The target is the centromere-binding protein ParB C-terminal domain-containing protein.

Target sequence: MSNHISRRDDVNPRDGEREHGDVTFADPTNKKYPIDSEEHVRAAWSYINKQANADKYDADEVETIKGRIKRAANKYDIEISDDH

Starting minibinder: SEKLRKLLEKFADSLFDSAQRLSGAAADILENLLMSVMIFLVAVFGENGKPPTDESKRELVERIERHLREHPEIFTDEDKRLAQQVIDELKSQ

Predicted structure:
């Protein structure tokens, strides 16, 4: 089963790549949510846990994004809270 | 600096509110800038934060100025006011 995230309407991934670089993203389709450093993982987690930001995705896509952020957090040995 | 942190937090909140009111390409542009602001906040003022480098300050100023220059229509007067305060504070550090 693919954990594919659909292309968001009116998003240009080139802008995300220009802004954040050619790095690992939790949403690589749209080049959103860079997770290639501790700082990026912490910022991405804060961002996706805001409901208005999560609402841009289907529920299964949100879980995919959160899962990728959590796995990156484990890779960098950082704790992120579920108290949102 | 506590002044810089507070200005960045106000700017991020203002951008977040603007992004919620916008849709489509305008929201996408604001989301990219807002993420850059949040990354800077976490890197400098987060749990393991470190003082910003001159390069990181210049990069954030350039990103803010570029967005204001290229997409002035998507920013509110409050966004523009806070953006200038952030720019001025970053240059004064």
């Amino acid at each position: 089963m693919s954990n594919h995230i659909s292309r968001r309407d009116d998003v240009n991934p080139r802008d995300g790549e220009r802004e954040h670089g050619d790095v690992t993203f939790a949403d690589p389709t749209n080049k959103k949510y860079p997770i290639d450093s501790e700082e990026h993982v912490r910022a991405a987690w804060s961002y996706i846990n805001k409901q208005a930001n999560a609402d841009k995705y289907d529920a299964d896509e949100v879980e995919t994004i959160k899962g990728r952020i959590k796995r990156a957090a484990n890779k960098y040995d950082i704790e992120i809270s579920d108290d949102h | 600096s506590e002044k810089l942190r507070k200005l960045l937090e106000k700017f991020a909140d203002s951008l977040f509110d603007s992004a919620q009111r916008l849709s489509g390409a305008a929201a996408d542009i604001l989301e990219n800038l807002l993420m850059s602001v949040m990354i800077f906040l976490v890197a400098v003022f987060g749990e393991n934060g470190k003082p910003p480098t001159d390069e990181s300050k210049r990069e954030l100023v350039e990103r803010i100025e570029r967005h204001l220059r290229e997409h002035p229509e998507i920013f509110t007067d409050e966004d523009k006011r806070l953006a200038q305060q952030v720019i001025d504070e970053l240059k004064s550090q």

All structures and binding changes described here were predicted by a computational model, and none was measured.

## Variant 1: M35I+I39L

Predicted binding to the target under M35I+I39L was severely impaired, and the starting design remained the incumbent. Both positions lay on the binder's second helix, where Met35 had rested against the target's His20 and Tyr47, and Ile39 against its His40.

The variant could not be placed reliably on the target, so its new contacts were unknown. Both swaps kept the side chains hydrophobic, which suggests that shape mattered: isoleucine branches near the backbone and lacks methionine's flexible reach, while leucine branches farther out than isoleucine. Either change could have been responsible.

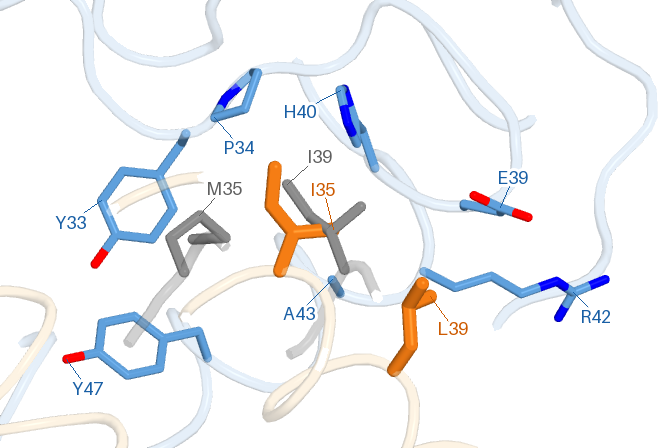
M35I+I39L near the target's Pro34, His40 and Tyr47, with old side chains in gray, new ones in orange and target residues in blue. Each close-up shows one of several predicted models, with close polar atoms joined by dashes; only those that persist from model to model count as bonds in the text.

## Variant 2: Q20V+V42K

For Q20V+V42K, the direction of predicted binding was sharply downward, and the pair was dropped. The binder's Gln20, on the first helix, had only grazed the target's Ala52. Its Val42, on the second helix, had nestled against the target's Glu39, Arg42 and Ala43.

No dependable bound structure emerged. A lysine might have paired with target Glu39, but it would also have brought a long, positive side chain close to target Arg42. That seems the likelier problem, although the swaps were not tested apart.

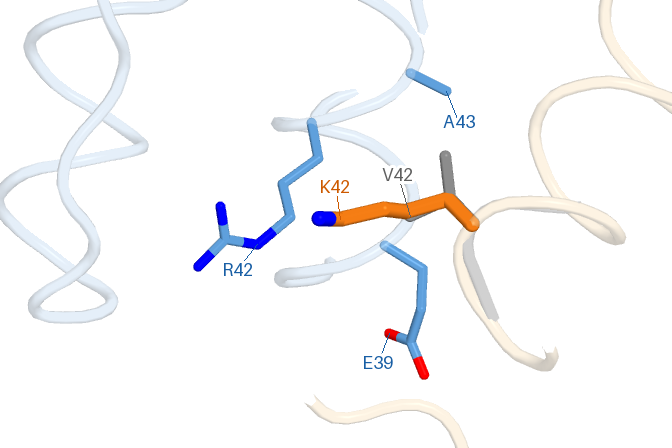
V42K laid onto the earlier design's pose, beside the target's Glu39, Arg42 and Ala43.

## Variant 3: E31D+N48Q

With E31D+N48Q, affinity for the target was expected to decrease, so the incumbent stayed. Glu31, on the binder's second helix, had formed salt bridges with the target's Arg8, Lys32 and Lys56. Asn48, in a binder loop, had hydrogen-bonded to target Glu38.

The variant's position on the target was uncertain. Each swap preserved the chemical group while changing its reach, so the shorter aspartate may have fallen short of the positive cluster, or the longer glutamine may have overshot its partner.

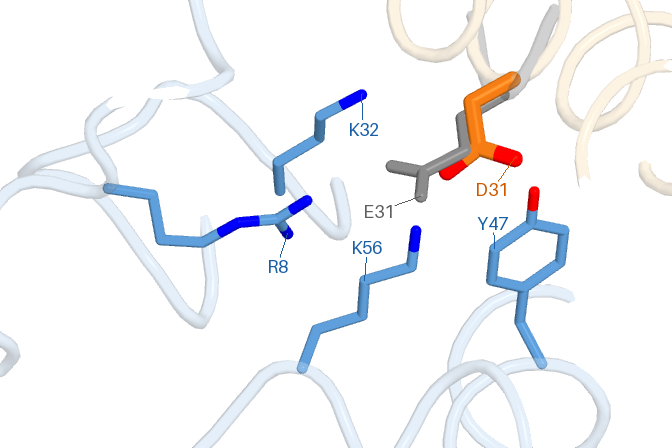
E31D with the target's Arg8, Lys32, Tyr47 and Lys56.

## Variant 4: R63K

Modelled binding under R63K was improved, and this variant became the incumbent. Arg63, on the binder's third helix, had leaned on the target's Glu19, hydrogen-bonded to its backbone and formed a salt bridge with it. Lys63 kept the packing and the backbone bond but lost the salt bridge.

That loss does not explain an improvement. Perhaps the slimmer lysine fitted more easily at a site that the binder's Ser36 and Arg66 also shared.

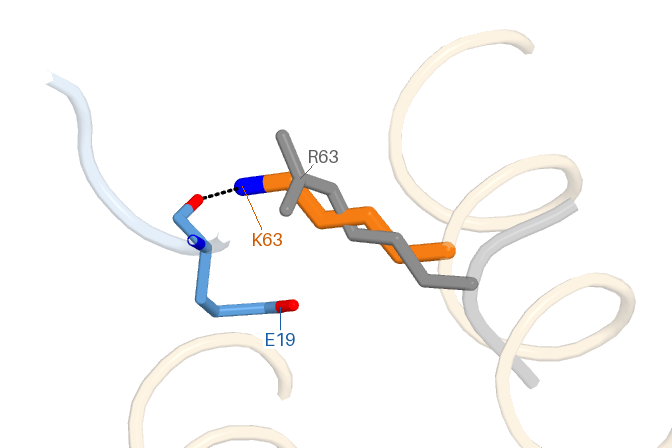
R63K beside the target's Glu19.

## Variant 5: D28F+S36N

D28F+S36N sent predicted binding steeply downward and was discarded. On the binder's second helix, Asp28 had touched the target's Val11, hydrogen-bonded to the backbone of its Asn12 and made a salt bridge with its Lys32. Binder Ser36 had hydrogen-bonded to target Glu19.

Asp28 also sat near a like charge, the target's Asp15, but removing that repulsion did not yield a convincing complex. Phenylalanine is bulky and cannot replace a carboxylate's polar interactions, which may have outweighed any relief. The larger asparagine at position 36 could have added to the cost.

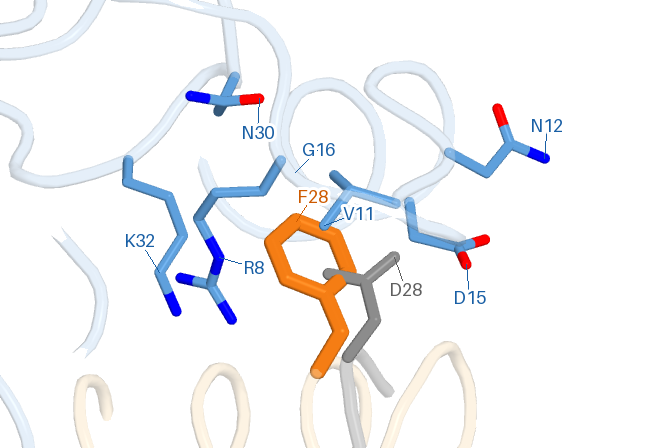
D28F among target residues including Val11, Asn12, Asp15 and Lys32.

## Variant 6: D28N+K63N

In the case of D28N+K63N, affinity was predicted to fall a long way, and neither swap was kept. The model found no trustworthy arrangement of the two proteins.

Asparagine is about the size of the binder's Asp28 and can still hydrogen-bond, but it cannot form a salt bridge with target Lys32. At binder position 63, it may have been too short to reach target Glu19 as lysine had. The result hinted that charge mattered at position 28, without isolating that effect.

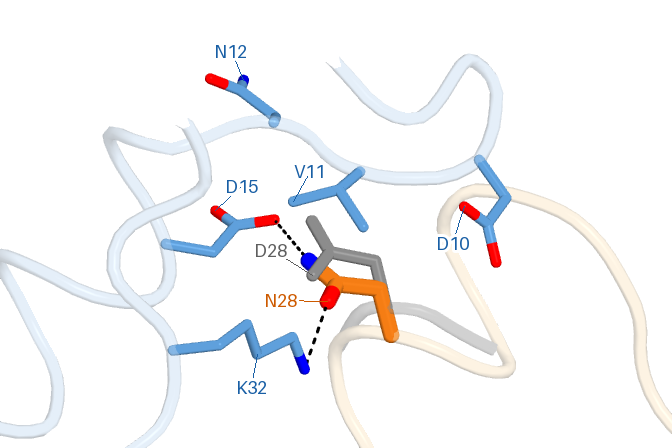
D28N with the target's Asp10, Val11, Asn12, Asp15 and Lys32.

## Variant 7: G24N+E31K

Computed binding under G24N+E31K was badly impaired, leaving the incumbent in place. Gly24, in a binder loop, had made only glancing contact with target Asp10, whereas binder Glu31 had paired with the target's Arg8, Lys32 and Lys56.

The new contacts could not be established, but pointing a lysine into that positive cluster would be expected to turn attraction into repulsion. Losing glycine's backbone freedom may also have strained the loop.

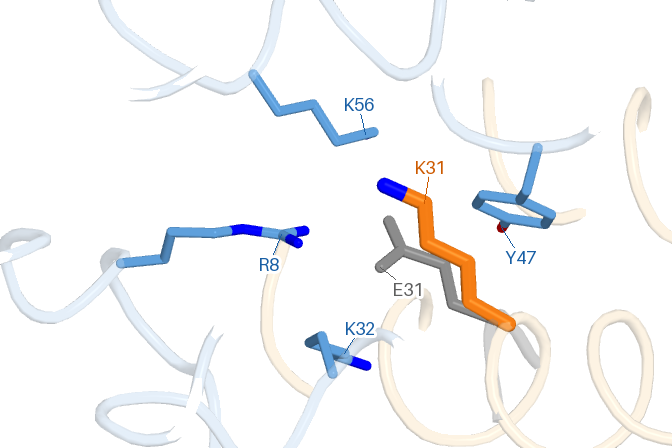
E31K laid onto the earlier design's pose, with the target's Arg8, Lys32, Tyr47 and Lys56.

## Variant 8: V42I

For V42I, predicted binding moved downward, so valine stayed. In the incumbent, binder Val42 lay against the target's Arg42 and Ala43. Ile42 kept those neighbours and also reached target Glu39.

Touching more of the target was therefore no guarantee of a better design. Together with the earlier lysine variant, this suggested a snug site with little room for anything larger than valine, although the contacts themselves showed no clash.

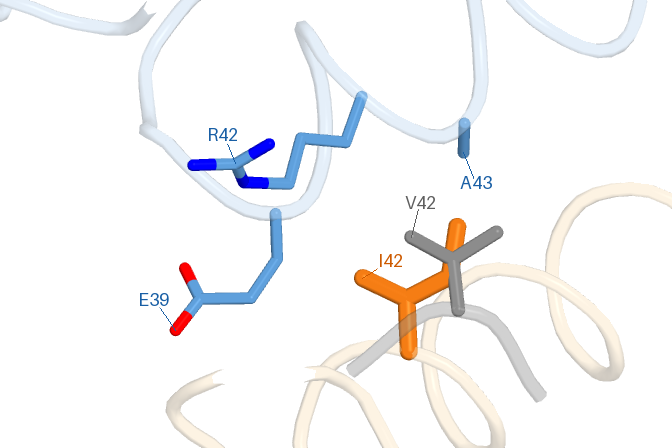
V42I against the target's Glu39, Arg42 and Ala43.

## Variant 9: F16D+A27S

With F16D+A27S, affinity was expected to increase, and both swaps joined the incumbent. Phe16, on the binder's first helix, had lain against the target's Lys50 and Ala52, while Asp16 only brushed its Lys50 and Asn53. On the second helix, Ala27 had lacked a stable partner, and Ser27 made light contact with target Lys56.

A negative charge near Lys50 may have suited this spot better than an aromatic ring, and later models did show a salt bridge there. The serine could also have helped by offering a polar group near Lys56.

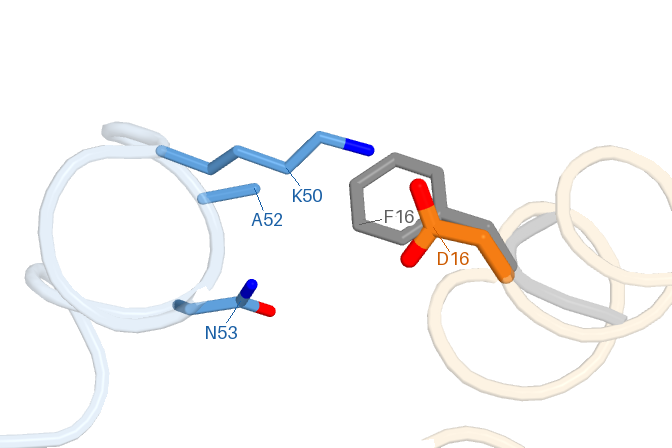
F16D near the target's Lys50, Ala52 and Asn53.

## Variant 10: L8M+A25P

Predicted binding under L8M+A25P was improved, and the pair was carried forward. Position 8, on the binder's first helix, had no lasting contact with the target before or after. At the start of the second helix, Ala25 had skimmed target Asp10, and Pro25 settled more fully against it.

Proline is often comfortable at the beginning of a helix, so it may have steadied the backbone while adding contact. An indirect contribution from binder Met8 could not be excluded.

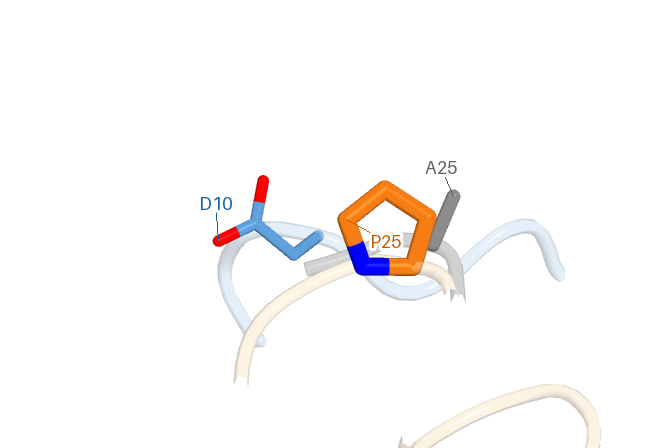
A25P beside the target's Asp10.

## Variant 11: E70K

The computed direction of binding for E70K was downward, and the swap was left behind. Glu70, on the binder's third helix, had formed a salt bridge with target Arg18. Lys70 found no consistent partner, and the binder's Arg66 also stopped resting against Arg18.

The glutamate probably did double duty, attracting the target's arginine and offsetting the like charge of Arg66 beside it. A lysine could do neither.

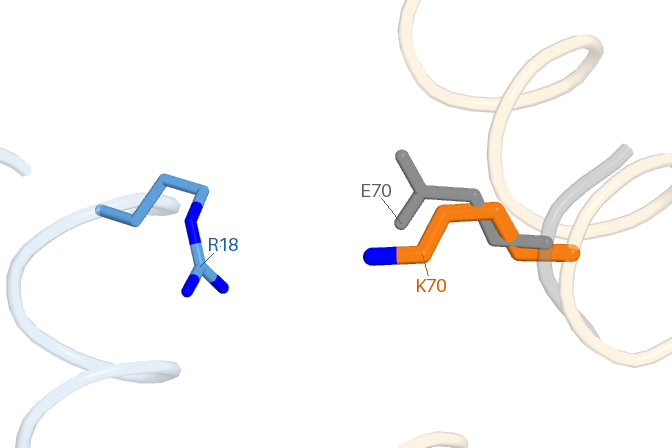
E70K with the target's Arg18.

## Variant 12: D16Y+D28M

Given D16Y+D28M, affinity was predicted to drop sharply, and the incumbent held. By this stage binder Asp16 formed a salt bridge with target Lys50, while binder Asp28 had both a salt bridge and a backbone hydrogen bond with target Lys32.

The variant had no well-defined binding mode. Each swap replaced a small acid with a larger neutral side chain, so lost pairing with the target's lysines was a plausible cause.

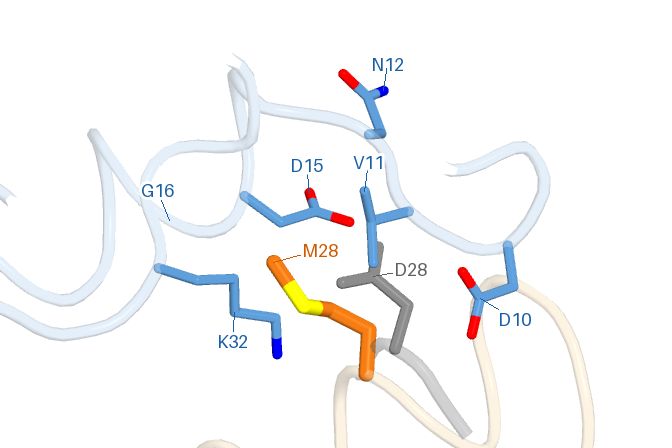
D28M among target residues including Val11, Asn12, Asp15 and Lys32.

## Variant 13: S56Q+D79T

Modelled binding under S56Q+D79T was improved, making this the new incumbent. Positions 56 and 79 lay on the binder's third and fourth helices, and neither engaged the target consistently before or after.

Elsewhere, binder Asn48 regained a hydrogen bond to target Glu38. A subtle shift in the binder's fold was possible, but the contacts offered no direct explanation.

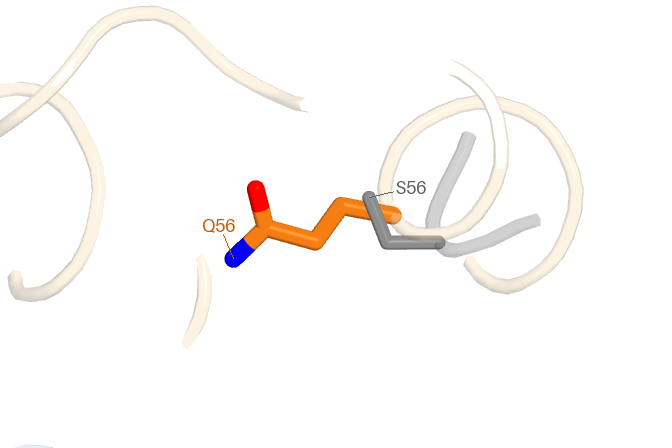
S56Q, with no target residue close enough to be drawn.

## Variant 14: H67N

H67N moved predicted binding upward and was kept. On the binder's third helix, both His67 and Asn67 hydrogen-bonded to target Glu19.

The differences appeared elsewhere. Binder Ile29 came to rest against target Asp15, and binder Asn32 gained a backbone hydrogen bond with target His20, while the bond from binder Asn48 to target Glu38 disappeared. The smaller asparagine may have let the second helix seat more closely without giving up Glu19.

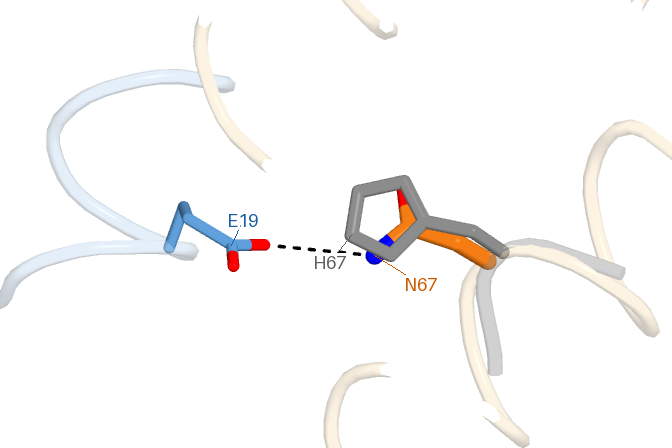
H67N beside the target's Glu19.

## Variant 15: I29Y+K63R

With I29Y+K63R, affinity was expected to decrease, and neither swap was retained. Binder Tyr29 lay against target Asp15 as isoleucine had, and binder Arg63 kept lysine's packing and backbone hydrogen bond with target Glu19.

These unchanged contacts did not account for the decline. It agreed with the earlier preference for lysine at position 63, though the bulkier tyrosine may have contributed.

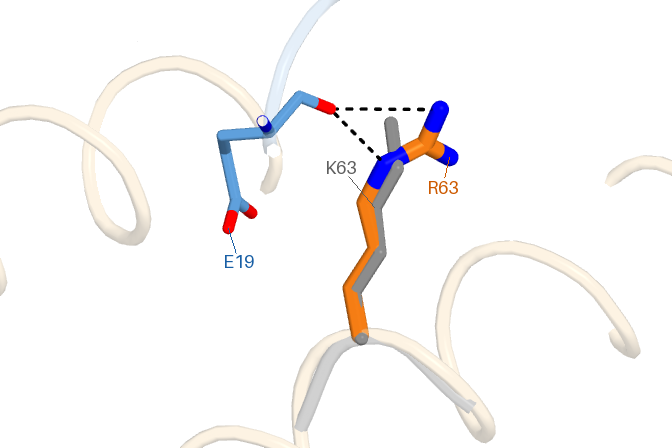
K63R beside the target's Glu19.

## Variant 16: D28V+A43G

Predicted binding under D28V+A43G was greatly impaired, so the incumbent was unchanged. No reliable complex was obtained.

Valine could not reproduce binder Asp28's side-chain bonds to the target's Asn12 and Lys32, and glycine removed the methyl group that binder Ala43 had set against target Glu39. Neither valine nor glycine is a strong helix former, so the second helix itself may also have suffered.

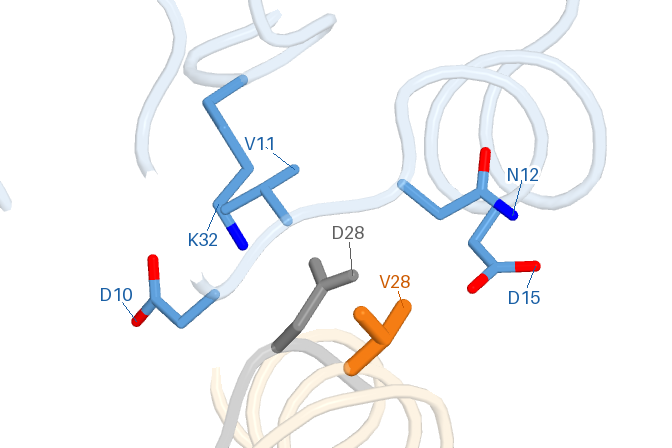
D28V with the target's Asp10, Val11, Asn12, Asp15 and Lys32.

## What this target wants

The best design overall was variant 14, which carried L8M+F16D+A25P+A27S+S56Q+R63K+H67N+D79T. Its predicted binding was far better than the starting design's, and its interface was modelled with confidence.

Final sequence: SEKLRKLMEKFADSLDDSAQRLSGPASDILENLLMSVMIFLVAVFGENGKPPTDEQKRELVEKIERNLREHPEIFTDETKRLAQQVIDELKSQ

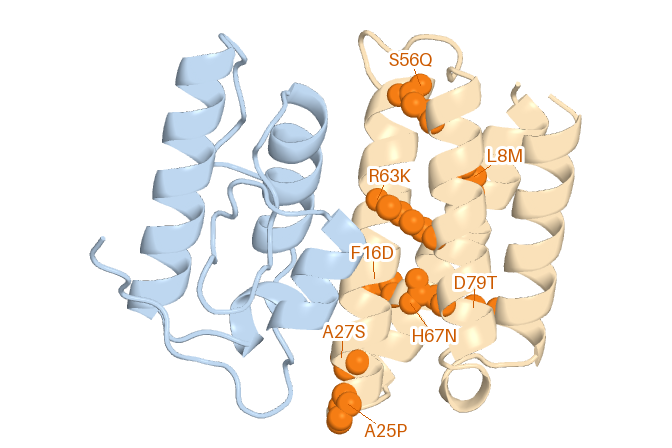
The whole final complex, with the target in pale blue, the binder in pale orange and side chains that differ from the start as orange spheres.

The predictions favored an interface carried by the binder's second helix. Its hydrophobic face placed Leu34, Met35 and Met38 against target Tyr47, Ile39 against target His40, and Val42 and Ala43 around target Glu39. The same helix supplied acids: Asp28 for target Lys32, and Glu31 for the target's Arg8, Lys32 and Lys56.

Around that core, the favored design met target Glu19 with the binder's Asn32, Ser36, Lys63, Arg66 and Asn67. Single swaps supported lysine over arginine at 63, asparagine over histidine at 67, and glutamate over lysine at 70, opposite target Arg18. The binder's Asp16 near target Lys50 and Pro25 against target Asp10 also looked useful, though each arrived with a second swap.

The predictions argued against putting positive charges opposite the target's basic residues, enlarging binder Val42, or treating similar hydrophobic side chains as interchangeable at positions 35 and 39. Every variant that replaced binder Asp28 fared far worse, always alongside another swap, so the safest predicted choice there was to keep the small, negatively charged side chain.